# A nanobody against a Fusobacterium SMI1/KNR4 family protein

The surface this nanobody covers, on an SMI1/KNR4 family protein from Fusobacterium, consists mostly of β-strands, bordered by loops. Aromatic and aliphatic side chains lie across it, interspersed with acidic ones. Every structure and every effect on binding described here comes from a computer model's assessment of the interface, not from measurement.

Target sequence: MVEGKKIIEIKKEIQSILKKKNELFILNNITVDIVTDTLLNYFIVFEKENYFAEIIVGKDEYAPYKFVYFDMIGGNDKIPEILYIWFDNEETTIQDIIENINKALDYFITY

Starting nanobody sequence: DVQLVESGGGLVQPGGSLRLSCAASESFLSVGGMAWYRQGPGEQRELVAVIMTDGKALYADSVKGRFTISRDNAKNMVYLLMSNLRPEDTAVYYCNRNEDSPWGQGTQVTVSS

Residues are numbered sequentially along each chain, without an antibody numbering scheme. The nanobody's CDR2 lies across target Phe43, Phe52, Glu54 and Ile73, while CDR1 reaches Tyr69, Asp71 and the loop around Tyr62. CDR3 touches target Tyr69 and Ile85, and the framework meets Lys78, Pro80 and Ile82.

Each mutant is built from and compared with the reference, meaning the best design so far. All replacements are in the nanobody.

## Positions 33 and 58 and the surrounding loops

The first mutant combines Gly33 to Arg in CDR1 with Leu58 to Lys in CDR2, and is less likely to bind, by the model. In the reference, the Gly33 backbone hydrogen-bonds to target Tyr69 and Asp71, and Leu58 rests on target Phe52, Ile73 and Gly74. The mutant has no reliable placement on the target. Arginine may be too large for the space at 33, or lysine's charge may suit the nonpolar patch at 58 poorly. The reference stands.

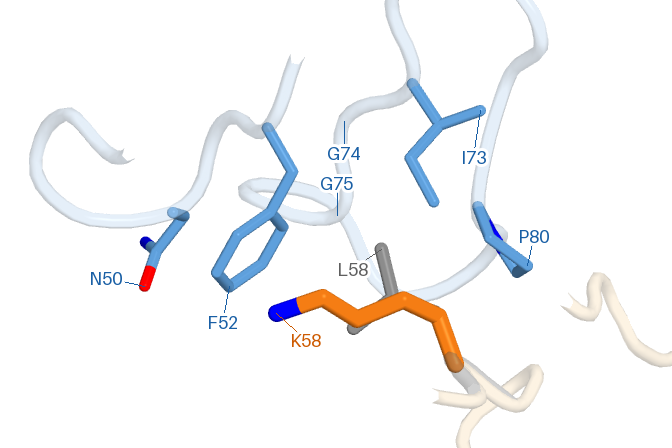
Leu58 to Lys, overlaid on the reference pose near target Phe52, Ile73 and Gly74, with the old side chain in gray, the new one in orange and target residues in blue. Dashes in these pictures mark polar contacts in a single prediction; the text follows the consensus of the predictions, so the two can differ.

At the same positions, Gly33 to Pro with Leu58 to Ile is predicted to be beneficial. Pro33 trades the backbone hydrogen bonds for packing against target Tyr69, Asp71 and Ile82, while Ile58 keeps leucine's partners and adds target Pro80. Nanobody Asp54 and Lys56 also reach target Val45, though framework Leu47 loses target Ile82. Compact nonpolar side chains seem to suit both sites, but their contributions cannot be separated. This mutant becomes the reference.

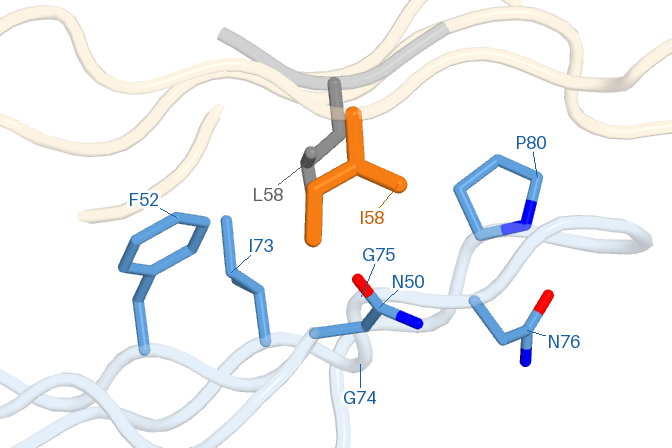
Leu58 to Ile beside target Phe52, Ile73, Gly74 and Pro80.

Ser27 to Asn, Pro33 to Glu and Asn98 to Thr together are expected to hurt badly. The reference has Ser27 against target Tyr62, Pro33 against Tyr69, Asp71 and Ile82, and Asn98 of CDR3 against Ile85. The model cannot place the mutant with confidence. Glu33 is a plausible cause, since it would bring a negative charge next to target Asp71. None of the three is kept.

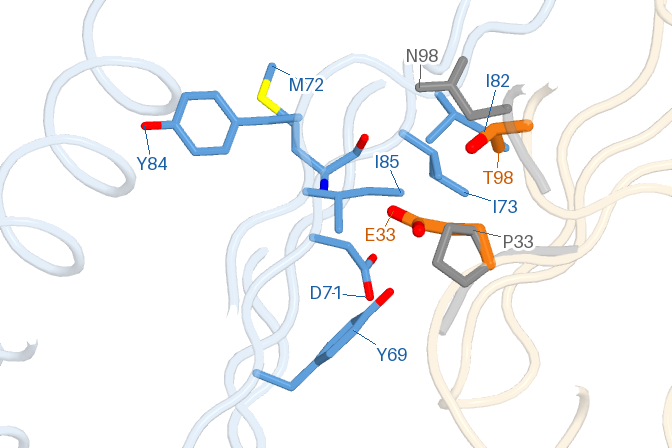
Pro33 to Glu and Asn98 to Thr, overlaid on the reference pose near target Tyr69, Asp71, Ile82 and Ile85.

A mutant carrying Gly32 to Tyr, Ile58 to Leu and Arg97 to Glu is predicted to be strongly deleterious. Its binding mode is uncertain, and it is set aside. Leu58 is an unlikely sole cause, because the starting design accommodates it. Gly32 only grazes target Glu54, Tyr69 and Asp71, but there may be no room there for a tyrosine ring. Arg97 lies against target Ile85, and glutamate would reverse its charge near an already acidic surface.

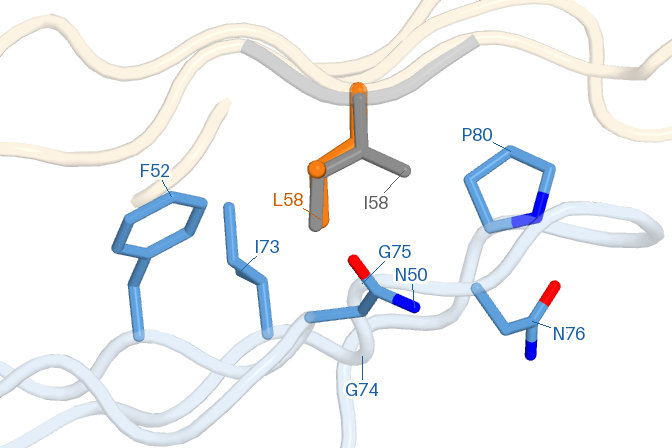
Ile58 to Leu, overlaid on the reference pose near target Phe52, Ile73, Gly74 and Pro80.

## CDR2 across the target's strands

With Met52 to Arg and Tyr59 to Trp, both in CDR2, the nanobody is far less likely to bind, by the model. Met52 normally spreads over target Phe52, Ala53, Glu54 and Ile73, whereas Tyr59 only brushes target Pro80. No dependable pose emerges, and the reference is unchanged. Despite the nearby glutamate, arginine may be a poor substitute on this largely nonpolar footing, although the bulkier Trp59 could also contribute.

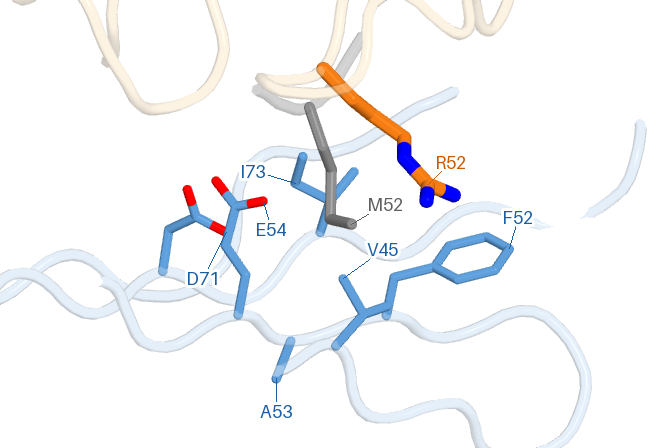
Met52 to Arg among target Phe52, Ala53, Glu54 and Ile73.

Pairing Val31 to Pro with Thr53 to Ser is expected to hurt severely. In the reference, Val31 of CDR1 contacts target Ala63, Tyr65 and Tyr69. Thr53 touches target Phe43 and Ile56 and hydrogen-bonds to Glu54 through both backbone and side chain. The mutant's position is unresolved, so any explanation is tentative: serine keeps the hydroxyl but lacks a methyl group for packing, and proline may distort CDR1. Neither is retained.

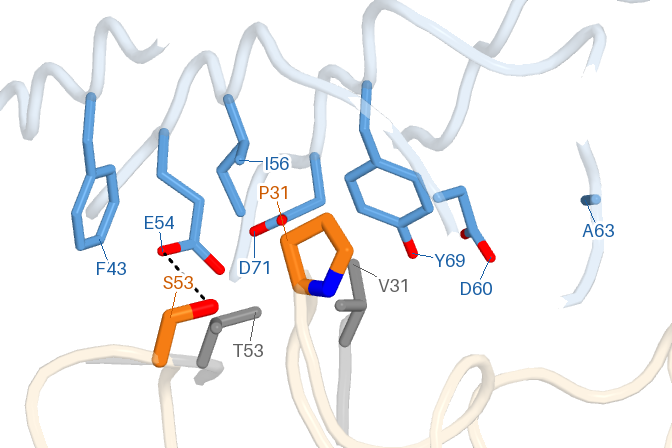
Thr53 to Ser and Val31 to Pro, with target Phe43, Glu54, Ile56, Ala63 and Tyr69.

Met52 to Phe, Thr53 to Tyr and Asn98 to His are jointly predicted to be highly deleterious. They affect the Met52 packing around target Phe52 and Ile73, the Thr53 hydrogen bonds to target Glu54, and the Asn98 contact with target Ile85. The model finds no convincing complex, perhaps because two adjacent rings crowd CDR2 where it lies close to the strands. The reference stays.

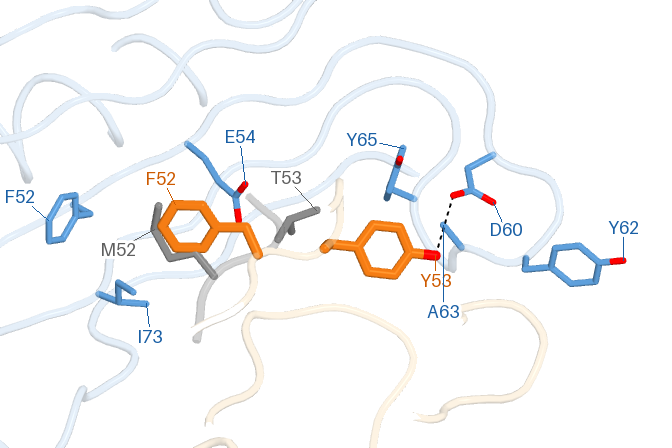
Met52 to Phe and Thr53 to Tyr, with target Phe52, Glu54, Tyr62, Tyr65 and Ile73.

The combination of Pro33 to Thr, Asp54 to Leu and Asn98 to Thr makes the nanobody far more likely to bind, by the model. Nanobody Asp54 sits on target Phe43 and Val45, close to the like charge of target Glu54. Leucine removes that charge, extends the packing to target Val35 and Ile56, and forms a backbone hydrogen bond to Glu54.

Thr33 hydrogen-bonds to target Asp71 through backbone and side chain and contacts Ile73 and Ile82, while Thr98 hardly reaches Ile85. Nanobody Met52 gains target Asp71, and Thr53 loses target Phe43. Leu54 offers the clearest chemical explanation, but this mutant does not isolate it. All three replacements enter the reference.

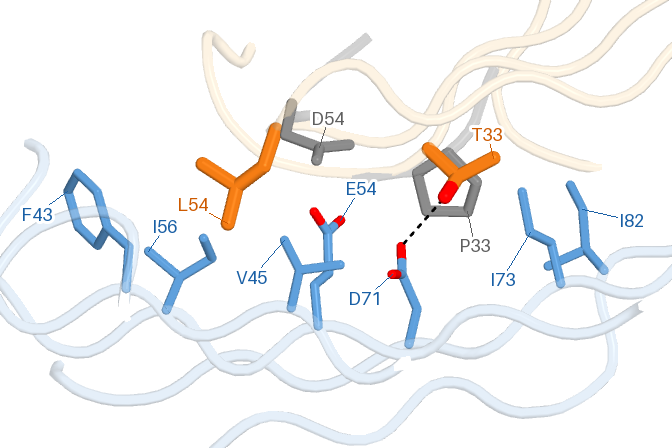
Pro33 to Thr and Asp54 to Leu, with target Phe43, Val45, Glu54, Ile56, Asp71 and Ile82.

On its own, Met52 to Val is expected to hurt greatly. Methionine in the current reference reaches target Phe52, Ala53, Glu54, Asp71, Met72 and Ile73, whereas valine retains only Glu54 and Ile73. Being nonpolar is apparently not enough here, and the length and flexibility of methionine probably let it fill the site. Met52 stays.

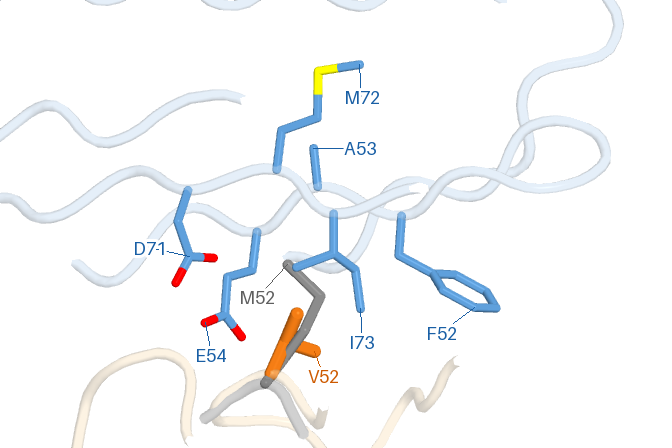
Met52 to Val near target Phe52, Ala53, Glu54, Asp71, Met72 and Ile73.

## CDR1 along the loop and strands

Leu29 to Met is predicted to be neutral. Leucine only skims target Tyr62 and Ala63, and methionine makes no consistent contact, so there seems to be little at stake at this edge of the interface. The reference keeps Leu29.

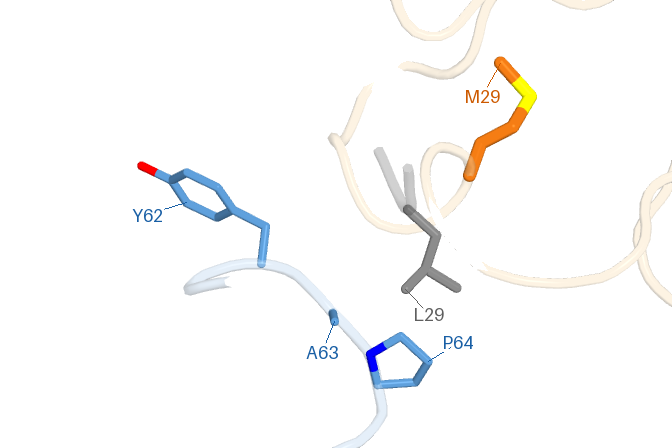
Leu29 to Met near target Tyr62, Ala63 and Pro64.

Thr33 to Pro, made alone, is expected to help. Threonine's hydrogen bonds to target Asp71 and its contact with Ile73 give way to proline packing against Tyr69, Asp71, Ile82 and Ile85. Nanobody Arg97 also regains target Ile85. The ring's fit, and possibly its stiffening of CDR1, appear to outweigh the lost hydrogen bonds. This also suggests that the earlier gain with Thr33 came from the accompanying replacements at 54 and 98. Pro33 returns to the reference.

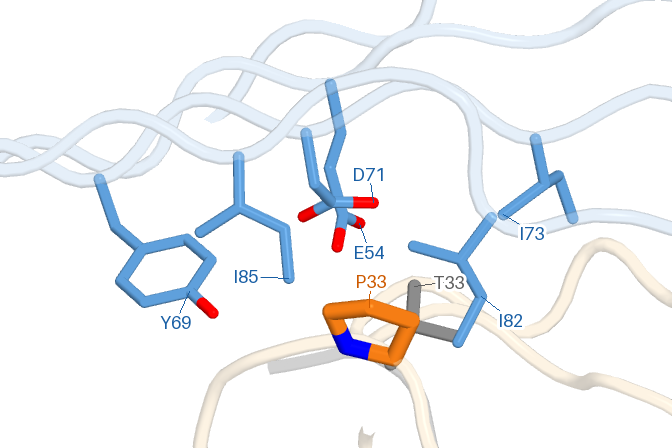
Thr33 to Pro beside target Tyr69, Asp71, Ile73, Ile82 and Ile85.

A mutant with Ser30 to Arg, Pro33 to Asn and Ile58 to Leu is less likely to bind, by the model. Arg30 turns a hydrogen bond with target Asp60 into a salt bridge and adds contact with Tyr62, while Leu58 has the same partners as isoleucine. Asn33 hydrogen-bonds to target Asp71 and keeps Ile82, but gives up Tyr69 and Ile85. Nanobody Arg97 loses Ile85 too. The resemblance to Thr33 points to lost proline packing as a possible cause, which the new salt bridge does not appear to offset. The mutant is dropped.

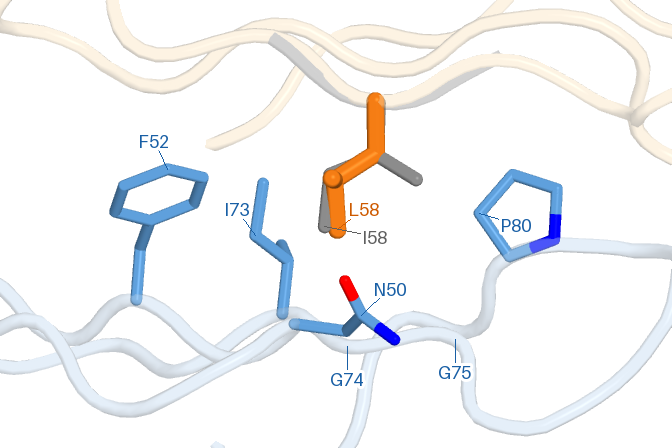
Ile58 to Leu beside target Phe52, Ile73, Gly74 and Pro80.

## The nonpolar patches around CDR2

The single replacement Leu54 to Phe is predicted to be deleterious. The ring still contacts target Phe43, Val45 and Ile56, but loses Val35 and both the packing and the backbone hydrogen bond with target Glu54. Nanobody Pro33 also slips off target Ile85. A flat, rigid ring seems to fit this patch less well than branched leucine, which is retained.

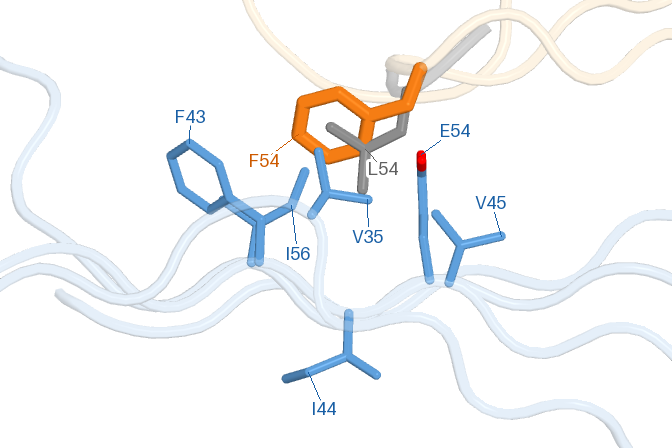
Leu54 to Phe among target Val35, Phe43, Val45, Glu54 and Ile56.

Combining Gly32 to Ser, Pro33 to Arg and Leu54 to Phe is expected to hurt considerably. The model no longer settles on a pose. Phe54 alone allows one, so the CDR1 replacements probably add to the damage. Serine adds a side chain where glycine just grazes target Glu54, Tyr69 and Asp71, and arginine may overfill the space that proline occupies beside target Tyr69 and Ile82. The reference holds.

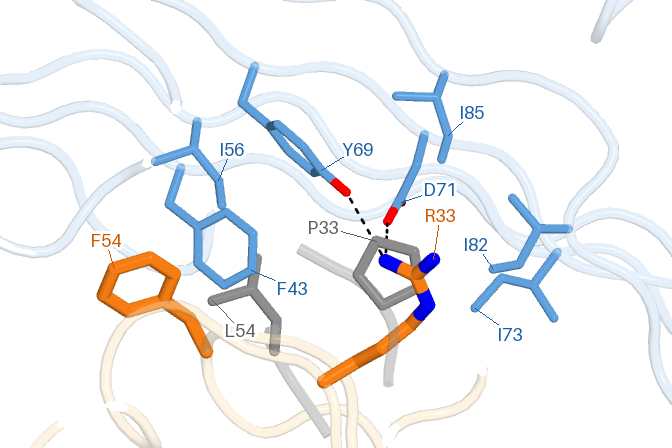
Leu54 to Phe and Pro33 to Arg, with target Phe43, Ile56, Tyr69, Asp71 and Ile82.

Met52 to Phe with Ile58 to Tyr leaves the nanobody much less likely to bind, by the model. Both original side chains lean on target Phe52 and Ile73, with Ile58 also covering Gly74 and Pro80. The mutant yields no trustworthy arrangement, possibly because two rings cannot share that surface. Neither is adopted.

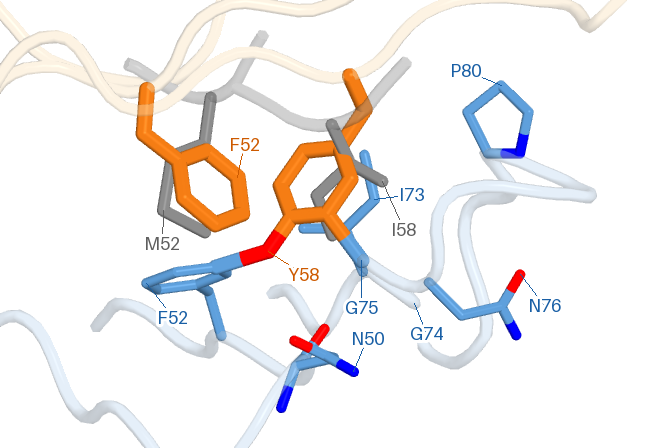
Met52 to Phe and Ile58 to Tyr, with target Phe52, Ile73, Gly74 and Pro80.

Met52 to Gly together with Arg97 to Asn is predicted to be strongly deleterious. Glycine scarcely meets target Phe52, Glu54 and Ile73, and Asn97 has no lasting contact in place of arginine's with target Ile85. Nanobody Pro33 also loses Ile85, and Thr53 loses its side-chain hydrogen bond to target Glu54. A new salt bridge from nanobody Lys56 to target Glu47 and a contact from Thr98 to target Ile82 seem unable to compensate. The gap at 52 echoes the valine result, though Asn97 may share the blame. The reference is unchanged.

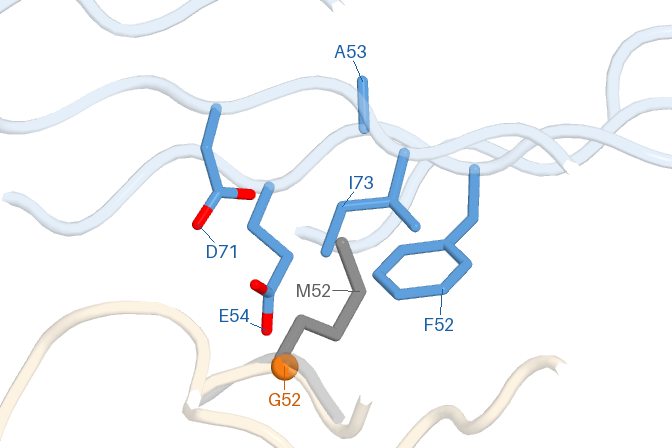
Met52 to Gly near target Phe52, Ala53, Glu54 and Ile73.

## What this surface asks of a binder

The best design carries Gly33 to Pro, Asp54 to Leu, Leu58 to Ile and Asn98 to Thr. By the model, it has a confident interface and is far more likely to bind than the starting nanobody.

Final nanobody sequence: DVQLVESGGGLVQPGGSLRLSCAASESFLSVGPMAWYRQGPGEQRELVAVIMTLGKAIYADSVKGRFTISRDNAKNMVYLLMSNLRPEDTAVYYCNRTEDSPWGQGTQVTVSS

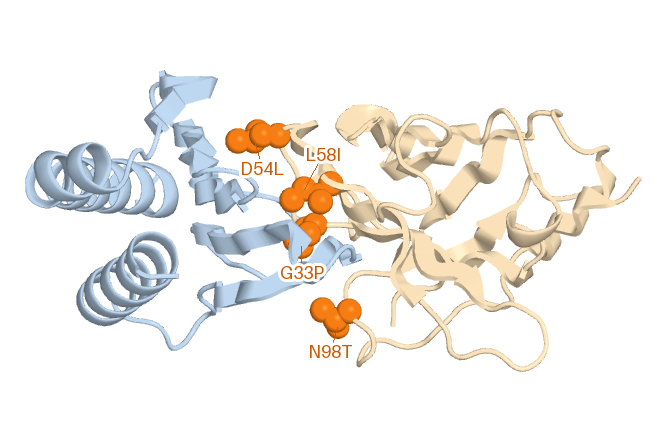
The whole final complex, with the target in pale blue, the nanobody in pale orange and the side chains that differ from the start as orange spheres.

The predictions favor well-fitted nonpolar side chains in CDR2 and at position 33. Position 52 suits long, flexible methionine across target Phe52 and Ile73. Position 54 suits leucine on target Val35, Phe43, Val45 and Ile56, with a backbone hydrogen bond to Glu54. Position 33 prefers proline against target Tyr69, Ile82 and Ile85, even over threonine and its hydrogen bonds to Asp71.

With less direct evidence, the predictions also favor an aliphatic residue at 58 beside target Ile73 and Pro80, and keeping Gly32, Val31, the Thr53 hydrogen bonds to target Glu54 and the Arg97 contact with target Ile85. Position 29 appears tolerant, and the contribution of Thr98 is unresolved.

The clearest things to avoid, by the model, are shortening residue 52 and placing phenylalanine at 54. Combined replacements also argue against charge at 33, 52 or 58, rings at 52, 53 or 58, and an acid at 54 facing target Glu54. On this surface, the predictions reward close packing more consistently than added hydrogen bonds or salt bridges.